# Mutating a nanobody against a DUF1330 protein

The target was a DUF1330 domain-containing protein from Roseobacteraceae.

Target sequence: MTAFVIFQEDIHDPIAFETYKNMSPASIKKYGGQFVVRGGQIDVLEGDFAHERVVVIAFPDRSAAHGWYNSVDYAEAKDLRKSISSGAAIVVATLS

Starting nanobody, numbered sequentially along the chain: EVQLVESGGGLVQAGGSLRLSCVASGITLGRYRSAWYRQPPGNERDWVATIGRSYRSYADSVKGRFTVSRDNAKNTLYLQMNSLEPEDTATYYCWDYYFEIWGQGTLVTVSS

In silico complex, binder last:
């Protein structure tokens, strides 16, 4: 079952974050992931949504998503992202 | 033409304050992230502060002393710098995320 990794992020150092953006696609592709949303414009329909950037990545299943997130292939990019941005990352299953 | 112009730099004694301005033309700052960077003499540019739509963030070295803000009516980004230290001496640049452009910089010199 397809799974989505969803990032909700605030970027601290924007130039360093561009380096992260250039690093991350290779490991995502290796684990079968594909970007669905990569920082597109956010229109708030209701409530308060504080984060400025949303990323959605589709993986073949939850195992691939978790495997990618915890992999040595992603580790360097993950460390950079966490040092220069803040927010949340979740894995969400598709409709059953 | 898209342009960013920094001003407000100068010579100040340690413990003093300065307010830097960055006026934008050809772009609207309030829609996207804007940031301040600084380049100390003989060193690379370091990140200082970022302002987004709903958040502000600061480098550890300036947290509690510097405040970034934006006046959308004037299309101007500000950096309020308090409790200045000699280590804050640098050329300060504003940066626009969308166009990926820099201003010309404004020099801040903090004397001991």
């Amino acid at each position: 079952m397809t799974a989505f990794v969803i990032f909700q992020e605030d970027i601290h150092d924007p130039i360093a974050f561009e380096t992260y953006k250039n690093m991350s696609p290779a490991s995502i592709k290796k684990y079968g992931g594909q970007f669905v949303v990569r920082g597109g414009q956010i229109d708030v329909l209701e409530g308060d949504f504080a984060h400025e950037r949303v990323v959605v990545i589709a993986f073949p299943d939850r195992s691939a998503a978790h495997g990618w997130y915890n992999s040595v292939d992603y580790a360097e990019a993950k460390d950079l992202r966490k040092s220069i941005s803040s927010g949340a990352a979740i894995v969400v299953a598709t409709l059953s | 033409e898209v342009q960013l112009v920094e001003s407000g730099g100068g010579l100040v004694q340690a413990g003093g304050s300065l307010r830097l301005s960055c006026v934008a033309s050809g772009i609207t700052l309030g829609r996207y992230r804007s940031a301040w960077y600084r380049q100390p003499p003989g060193n690379e540019r370091d990140w200082v502060a970022t302002i987004g739509r709903s958040y502000r963030s600061y480098a550890d070295s300036v947290k509690g002393r510097f405040t970034v803000s934006r006046d959308n009516a004037k299309n101007t980004l500000y950096l309020q710098m308090n409790s200045l230290e000699p280590e804050d001496t640098a050329t300060y640049y504003c940066w626009d995320y969308y166009f990926e452009i820099w201003g010309q910089g404004t020099l801040v010199t903090v004397s001991s």

All structures and outcomes here are computed predictions, and none has been checked by experiment.

1. The first mutant combined A35G in CDR1 with S57K in CDR2. In the starting nanobody, which served as the reference, A35 lay against target P14 and S57 against target H12. The mutant was predicted to bind more weakly and was dropped. It could not be placed reliably on the target, so its contacts were unknown. Glycine may have left a gap beside the proline, or lysine may have crowded the histidine.

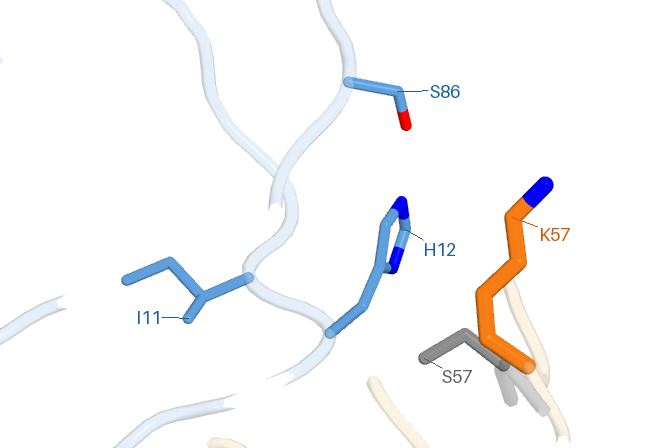
S57K near target I11, H12 and S86, with the old side chain in gray, the new one in orange and target residues in blue. Throughout, dashed lines are the polar contacts of just the one model drawn; the text counts only contacts that most of the models share.

2. R33N replaced a CDR1 arginine that rested on target I11 and E52 and formed a salt bridge with the latter. Predicted binding was reduced, and R33 stayed. No dependable structure emerged, but asparagine is short and neutral, so it probably lacked both the reach to cover I11 and the attraction to E52.

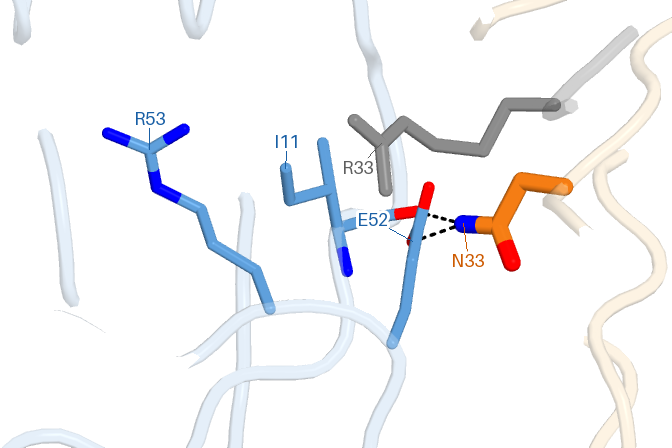
R33N with target I11, E52 and R53.

3. Y55G and S57A were made together in CDR2. Y55 had touched target D10, I11 and E52, with hydrogen bonds to E52 and the I11 backbone, while S57 had met target H12. The pair was predicted to weaken binding and was not kept. The binding geometry was uncertain. Losing the whole tyrosine side chain seemed a likelier cost than losing the serine hydroxyl, although this mutant did not separate them.

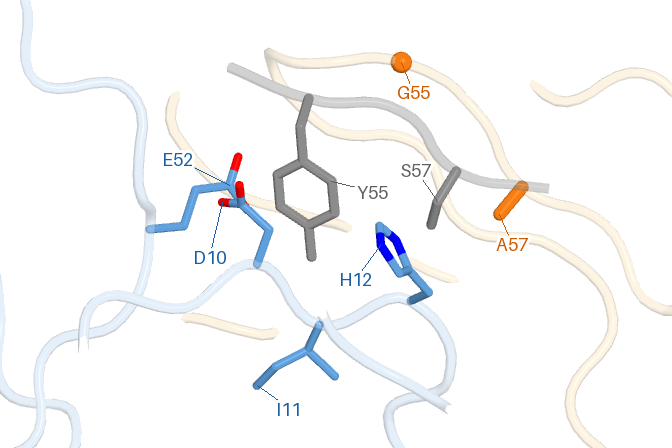
Y55G and S57A beside target D10, I11, H12 and E52.

4. The next mutant paired S54D with Y55F. S54 had hydrogen-bonded to the backbone of target A50, and Y55 had lain across target D10, I11 and E52. It was predicted to bind more weakly, leaving the reference in place. New contacts could not be assigned. Phenylalanine keeps the ring but lacks the hydrogen-bonding hydroxyl, and aspartate may have been repelled by target E52, so either could have contributed.

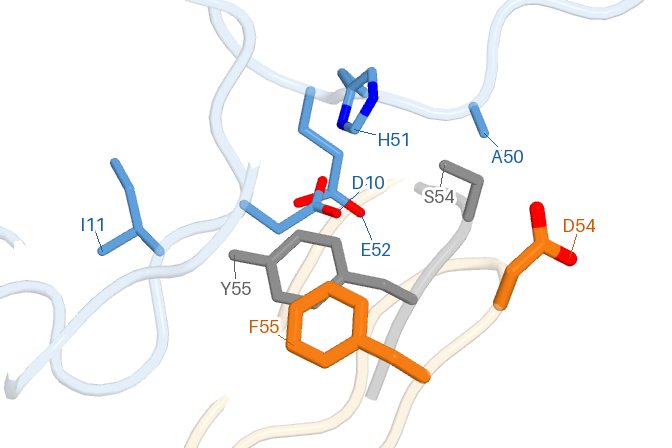
S54D and Y55F among target D10, I11, A50, H51 and E52.

5. R33K and S54N altered the residues that paired with target E52 and the target A50 backbone, respectively. Together they were predicted to diminish binding, and both were discarded. The complex was too uncertain to interpret. Lysine retains the charge but may have been a poor substitute for arginine's longer side chain and flat tip, while asparagine may not have reproduced serine's hydrogen bond.

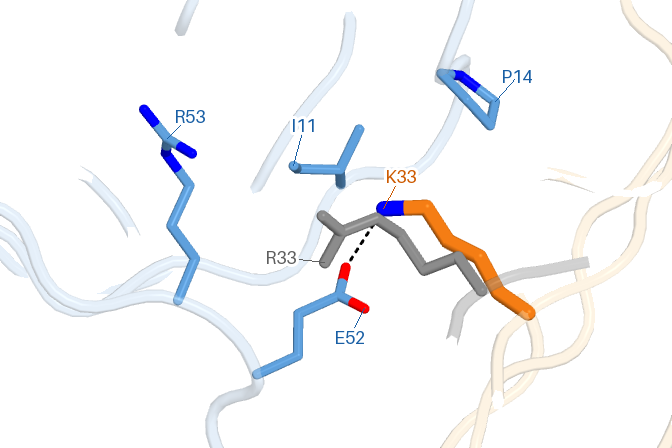
R33K near target I11, P14, E52 and R53.

6. T50R and Y55K put two positive charges into CDR2. T50 had hydrogen-bonded to the backbone of target H12, and Y55 to that of neighboring I11. Predicted binding was reduced, so the reference stood. No convincing bound arrangement was found. Long, flexible side chains may have suited this spot poorly, since bonds to a backbone require a partner at a well-defined distance and angle.

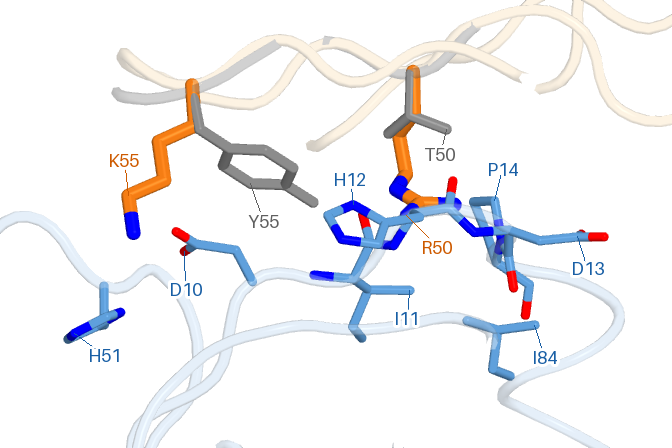
T50R and Y55K laid onto the reference pose, with target residues including D10, I11, H12, D13 and P14.

7. S54R in CDR2 was combined with E100K in CDR3. S54 had bonded to the target A50 backbone, and E100 had sat near the similarly charged target E18. This mutant was predicted to bind more tightly and became the reference. R54 hydrogen-bonded to the backbone of target F49 and used its own backbone to bond to target E52. K100 only grazed E18, and nanobody Y97 lost its hydrogen bond to that residue. The gain could have come from the new CDR2 bonds, from relief of charge repulsion, or from both.

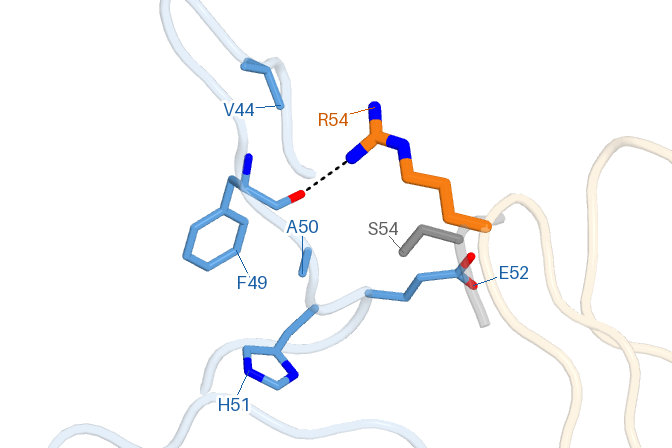
S54R with target V44, F49, A50, H51 and E52.

8. T50I and Y55W were introduced into the new reference, where T50 bonded to the target H12 backbone and Y55 covered target D10, I11 and E52. Predicted binding was sharply reduced, and neither was retained. The mutant had no trustworthy position on the target. Isoleucine lacks threonine's hydroxyl, and tryptophan may have been too bulky for the tyrosine's place.

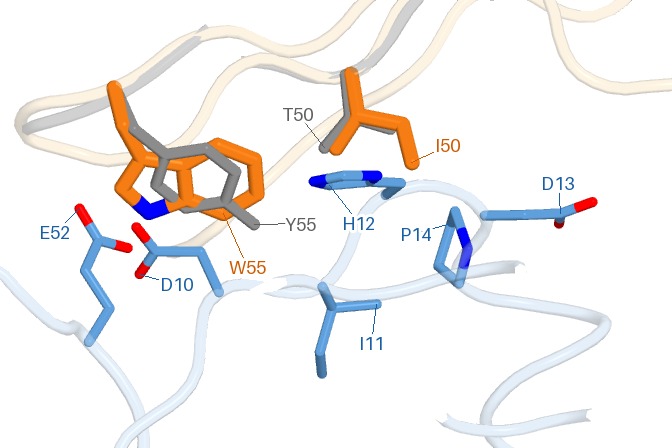
T50I and Y55W superimposed on the reference pose beside target D10 through P14 and E52.

9. T50I was next paired with K100T, changing the hydrogen-bond partner of target H12 and the lysine that brushed target E18. The mutant was predicted to bind much more weakly and was set aside. Its contacts could not be established. Sharing T50I with mutant 8 cast suspicion on the missing hydroxyl, but removing a positive charge near E18 may also have mattered.

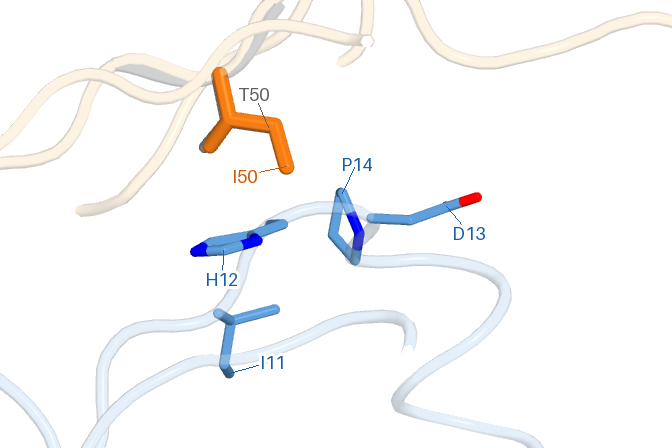
T50I laid onto the reference pose near target I11, H12, D13 and P14.

10. S57L and Y97L placed leucines in CDR2 and CDR3. S57 had leaned on target H12, while Y97 made only glancing contact with target P14. The mutations were predicted to weaken binding greatly and were rejected. With no reliable complex, the cause stayed open: leucine may have been too large at position 57, or the loss of the aromatic ring may have altered CDR3.

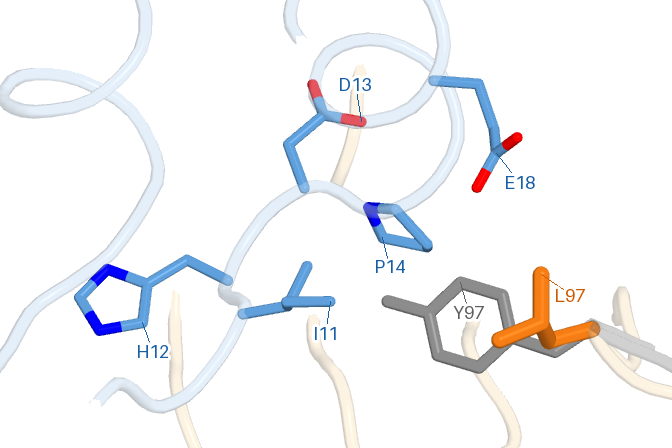
Y97L overlaid on the reference pose with target I11 through P14 and E18.

11. S57M came with W95S. S57 had contacted target H12, and W95 in CDR3 had covered target P14 and I15, both in a helix. Predicted binding was greatly reduced, and the reference was kept. The bound structure was unresolved. Serine could hardly replace tryptophan's broad nonpolar surface, and methionine may have added crowding near H12.

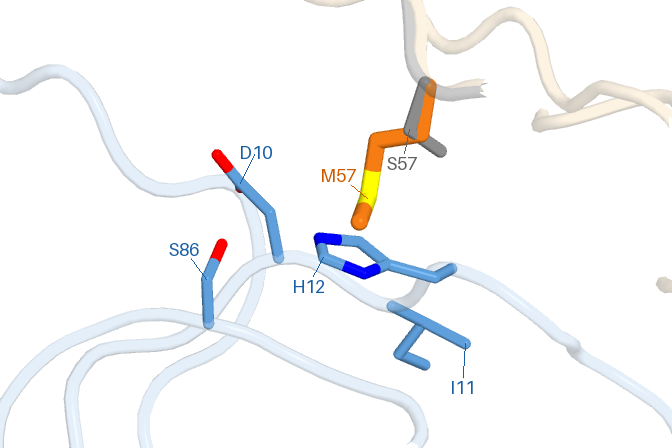
S57M placed on the reference pose near target D10, I11, H12 and S86.

12. S57D alone changed the serine next to target H12. It was predicted to diminish binding severely and was dropped. Although no credible pose was obtained, this single mutation showed that position 57 was sensitive in its own right. Aspartate is larger than serine and costly to strip of water, and target D10 and D13 may have repelled it.

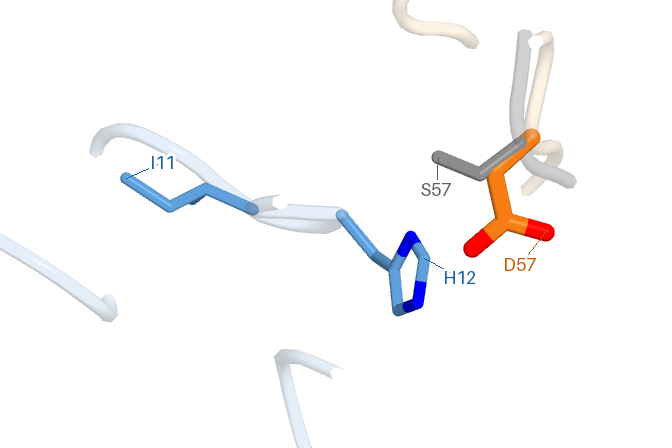
S57D beside target I11 and H12.

13. T50Q and W95V replaced the threonine bonded to the target H12 backbone and the tryptophan over target P14 and I15. The mutant was predicted to bind far more weakly, so neither went forward. Its placement was unreliable. Glutamine can form hydrogen bonds but may have been too long here, and valine, though nonpolar, offers much less surface than tryptophan.

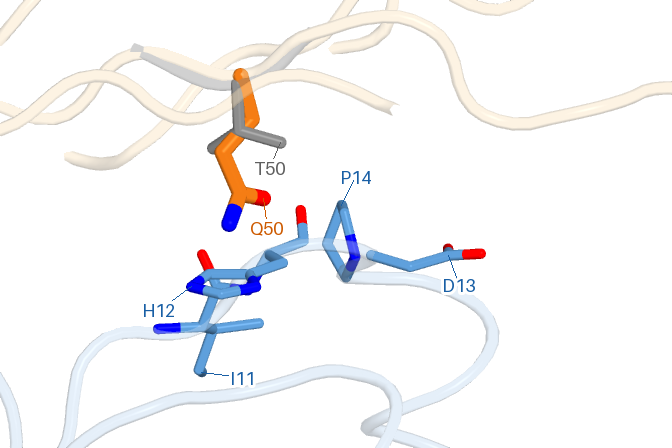
T50Q superimposed on the reference pose with target I11, H12, D13 and P14.

14. T50D changed only the threonine that bonded to the target H12 backbone. This mutation was predicted to weaken binding markedly, and T50 remained. No new contacts could be read with confidence. A charged aspartate cannot donate a hydrogen bond as a hydroxyl can, and it would sit near target D13. Together with the arginine, isoleucine and glutamine mutants, this suggested a need for a small hydroxyl-bearing residue.

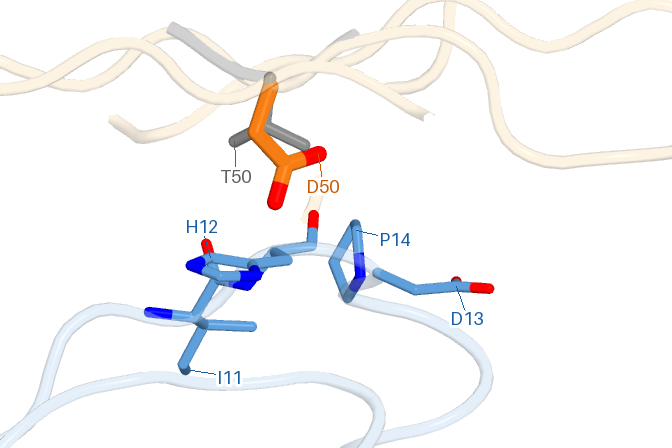
T50D laid onto the reference pose beside target I11, H12, D13 and P14.

15. R56T and S57A changed adjacent CDR2 residues. R56 had no persistent contact with the target, while S57 rested against target H12. Predicted binding was improved, and this mutant, still carrying S54R and E100K, became the reference. A57 kept the H12 contact, T56 likewise found no lasting partner, and nanobody Y97 regained its hydrogen bond to target E18. The local contacts did not explain the gain or show which mutation caused it. Alanine was at least tolerated here, which pointed toward Y55G as the problem in mutant 3.

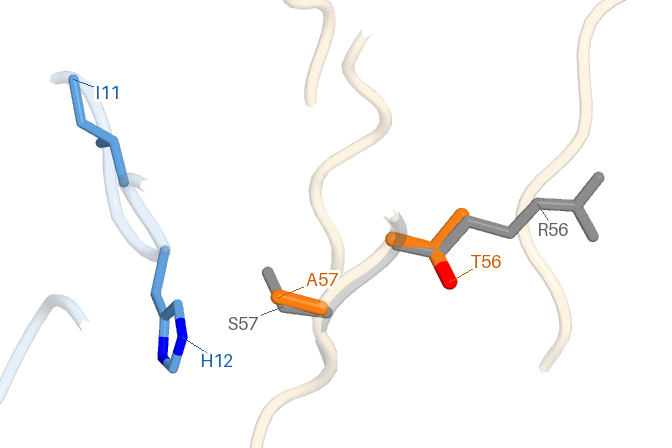
R56T and S57A with target I11 and H12.

16. Y97D replaced the CDR3 tyrosine that lay on target P14 and hydrogen-bonded to target E18. It was predicted to boost binding and was kept. D97 still touched P14 but brought a negative charge close to E18, and the backbone of nanobody R54 lost its bond to target E52. These changes did not account for the improvement. Nanobody K100 formed a salt bridge with E18 in this mutant, so one possibility is that the aspartate helped position the lysine, which in turn offset the repulsion.

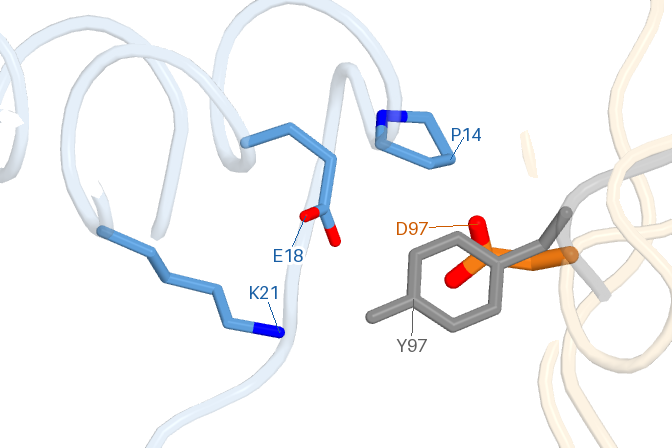
Y97D near target P14, E18 and K21.

The best design overall was mutant 16, carrying S54R, R56T, S57A, Y97D and E100K. It was predicted to bind far more tightly than the starting nanobody, and its interface was modelled with moderate confidence.

Final sequence: EVQLVESGGGLVQAGGSLRLSCVASGITLGRYRSAWYRQPPGNERDWVATIGRRYTAYADSVKGRFTVSRDNAKNTLYLQMNSLEPEDTATYYCWDDYFKIWGQGTLVTVSS

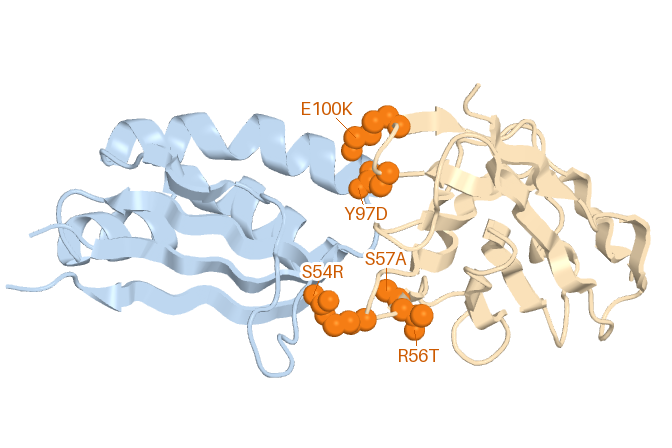
The final complex, with the target in pale blue, the nanobody in pale orange and side chains that differ from the start as orange spheres.

The predictions favored a binder that covered target D10 through I15, combining nonpolar contact with hydrogen bonds to the target backbone. Nanobody Y55 bonded to the backbone of target I11, T50 and W47 to that of H12, and Y37 to that of I15 as well as to D13. Nanobody A35, W95 and W102 covered the nonpolar patch at target P14 and I15. The long side chain of R33 lay on target I11 and P14 in the final design, without its original salt bridge. The framework aromatics Y37, W47 and W102 were never mutated, so their importance was inferred from contacts alone.

Around this core, the predictions favored a small, neutral residue at nanobody position 57, arginine at 54 reaching the target F49 backbone, and lysine at 100 facing target E18, although the last two were introduced only as a pair. With that lysine present, aspartate was preferred to tyrosine at 97. The clearest changes to avoid were aspartate at 50 or 57 and asparagine at 33. The double mutants also argued, less directly, against enlarging positions 50 and 57 or replacing the aromatic side chains of Y55 and W95.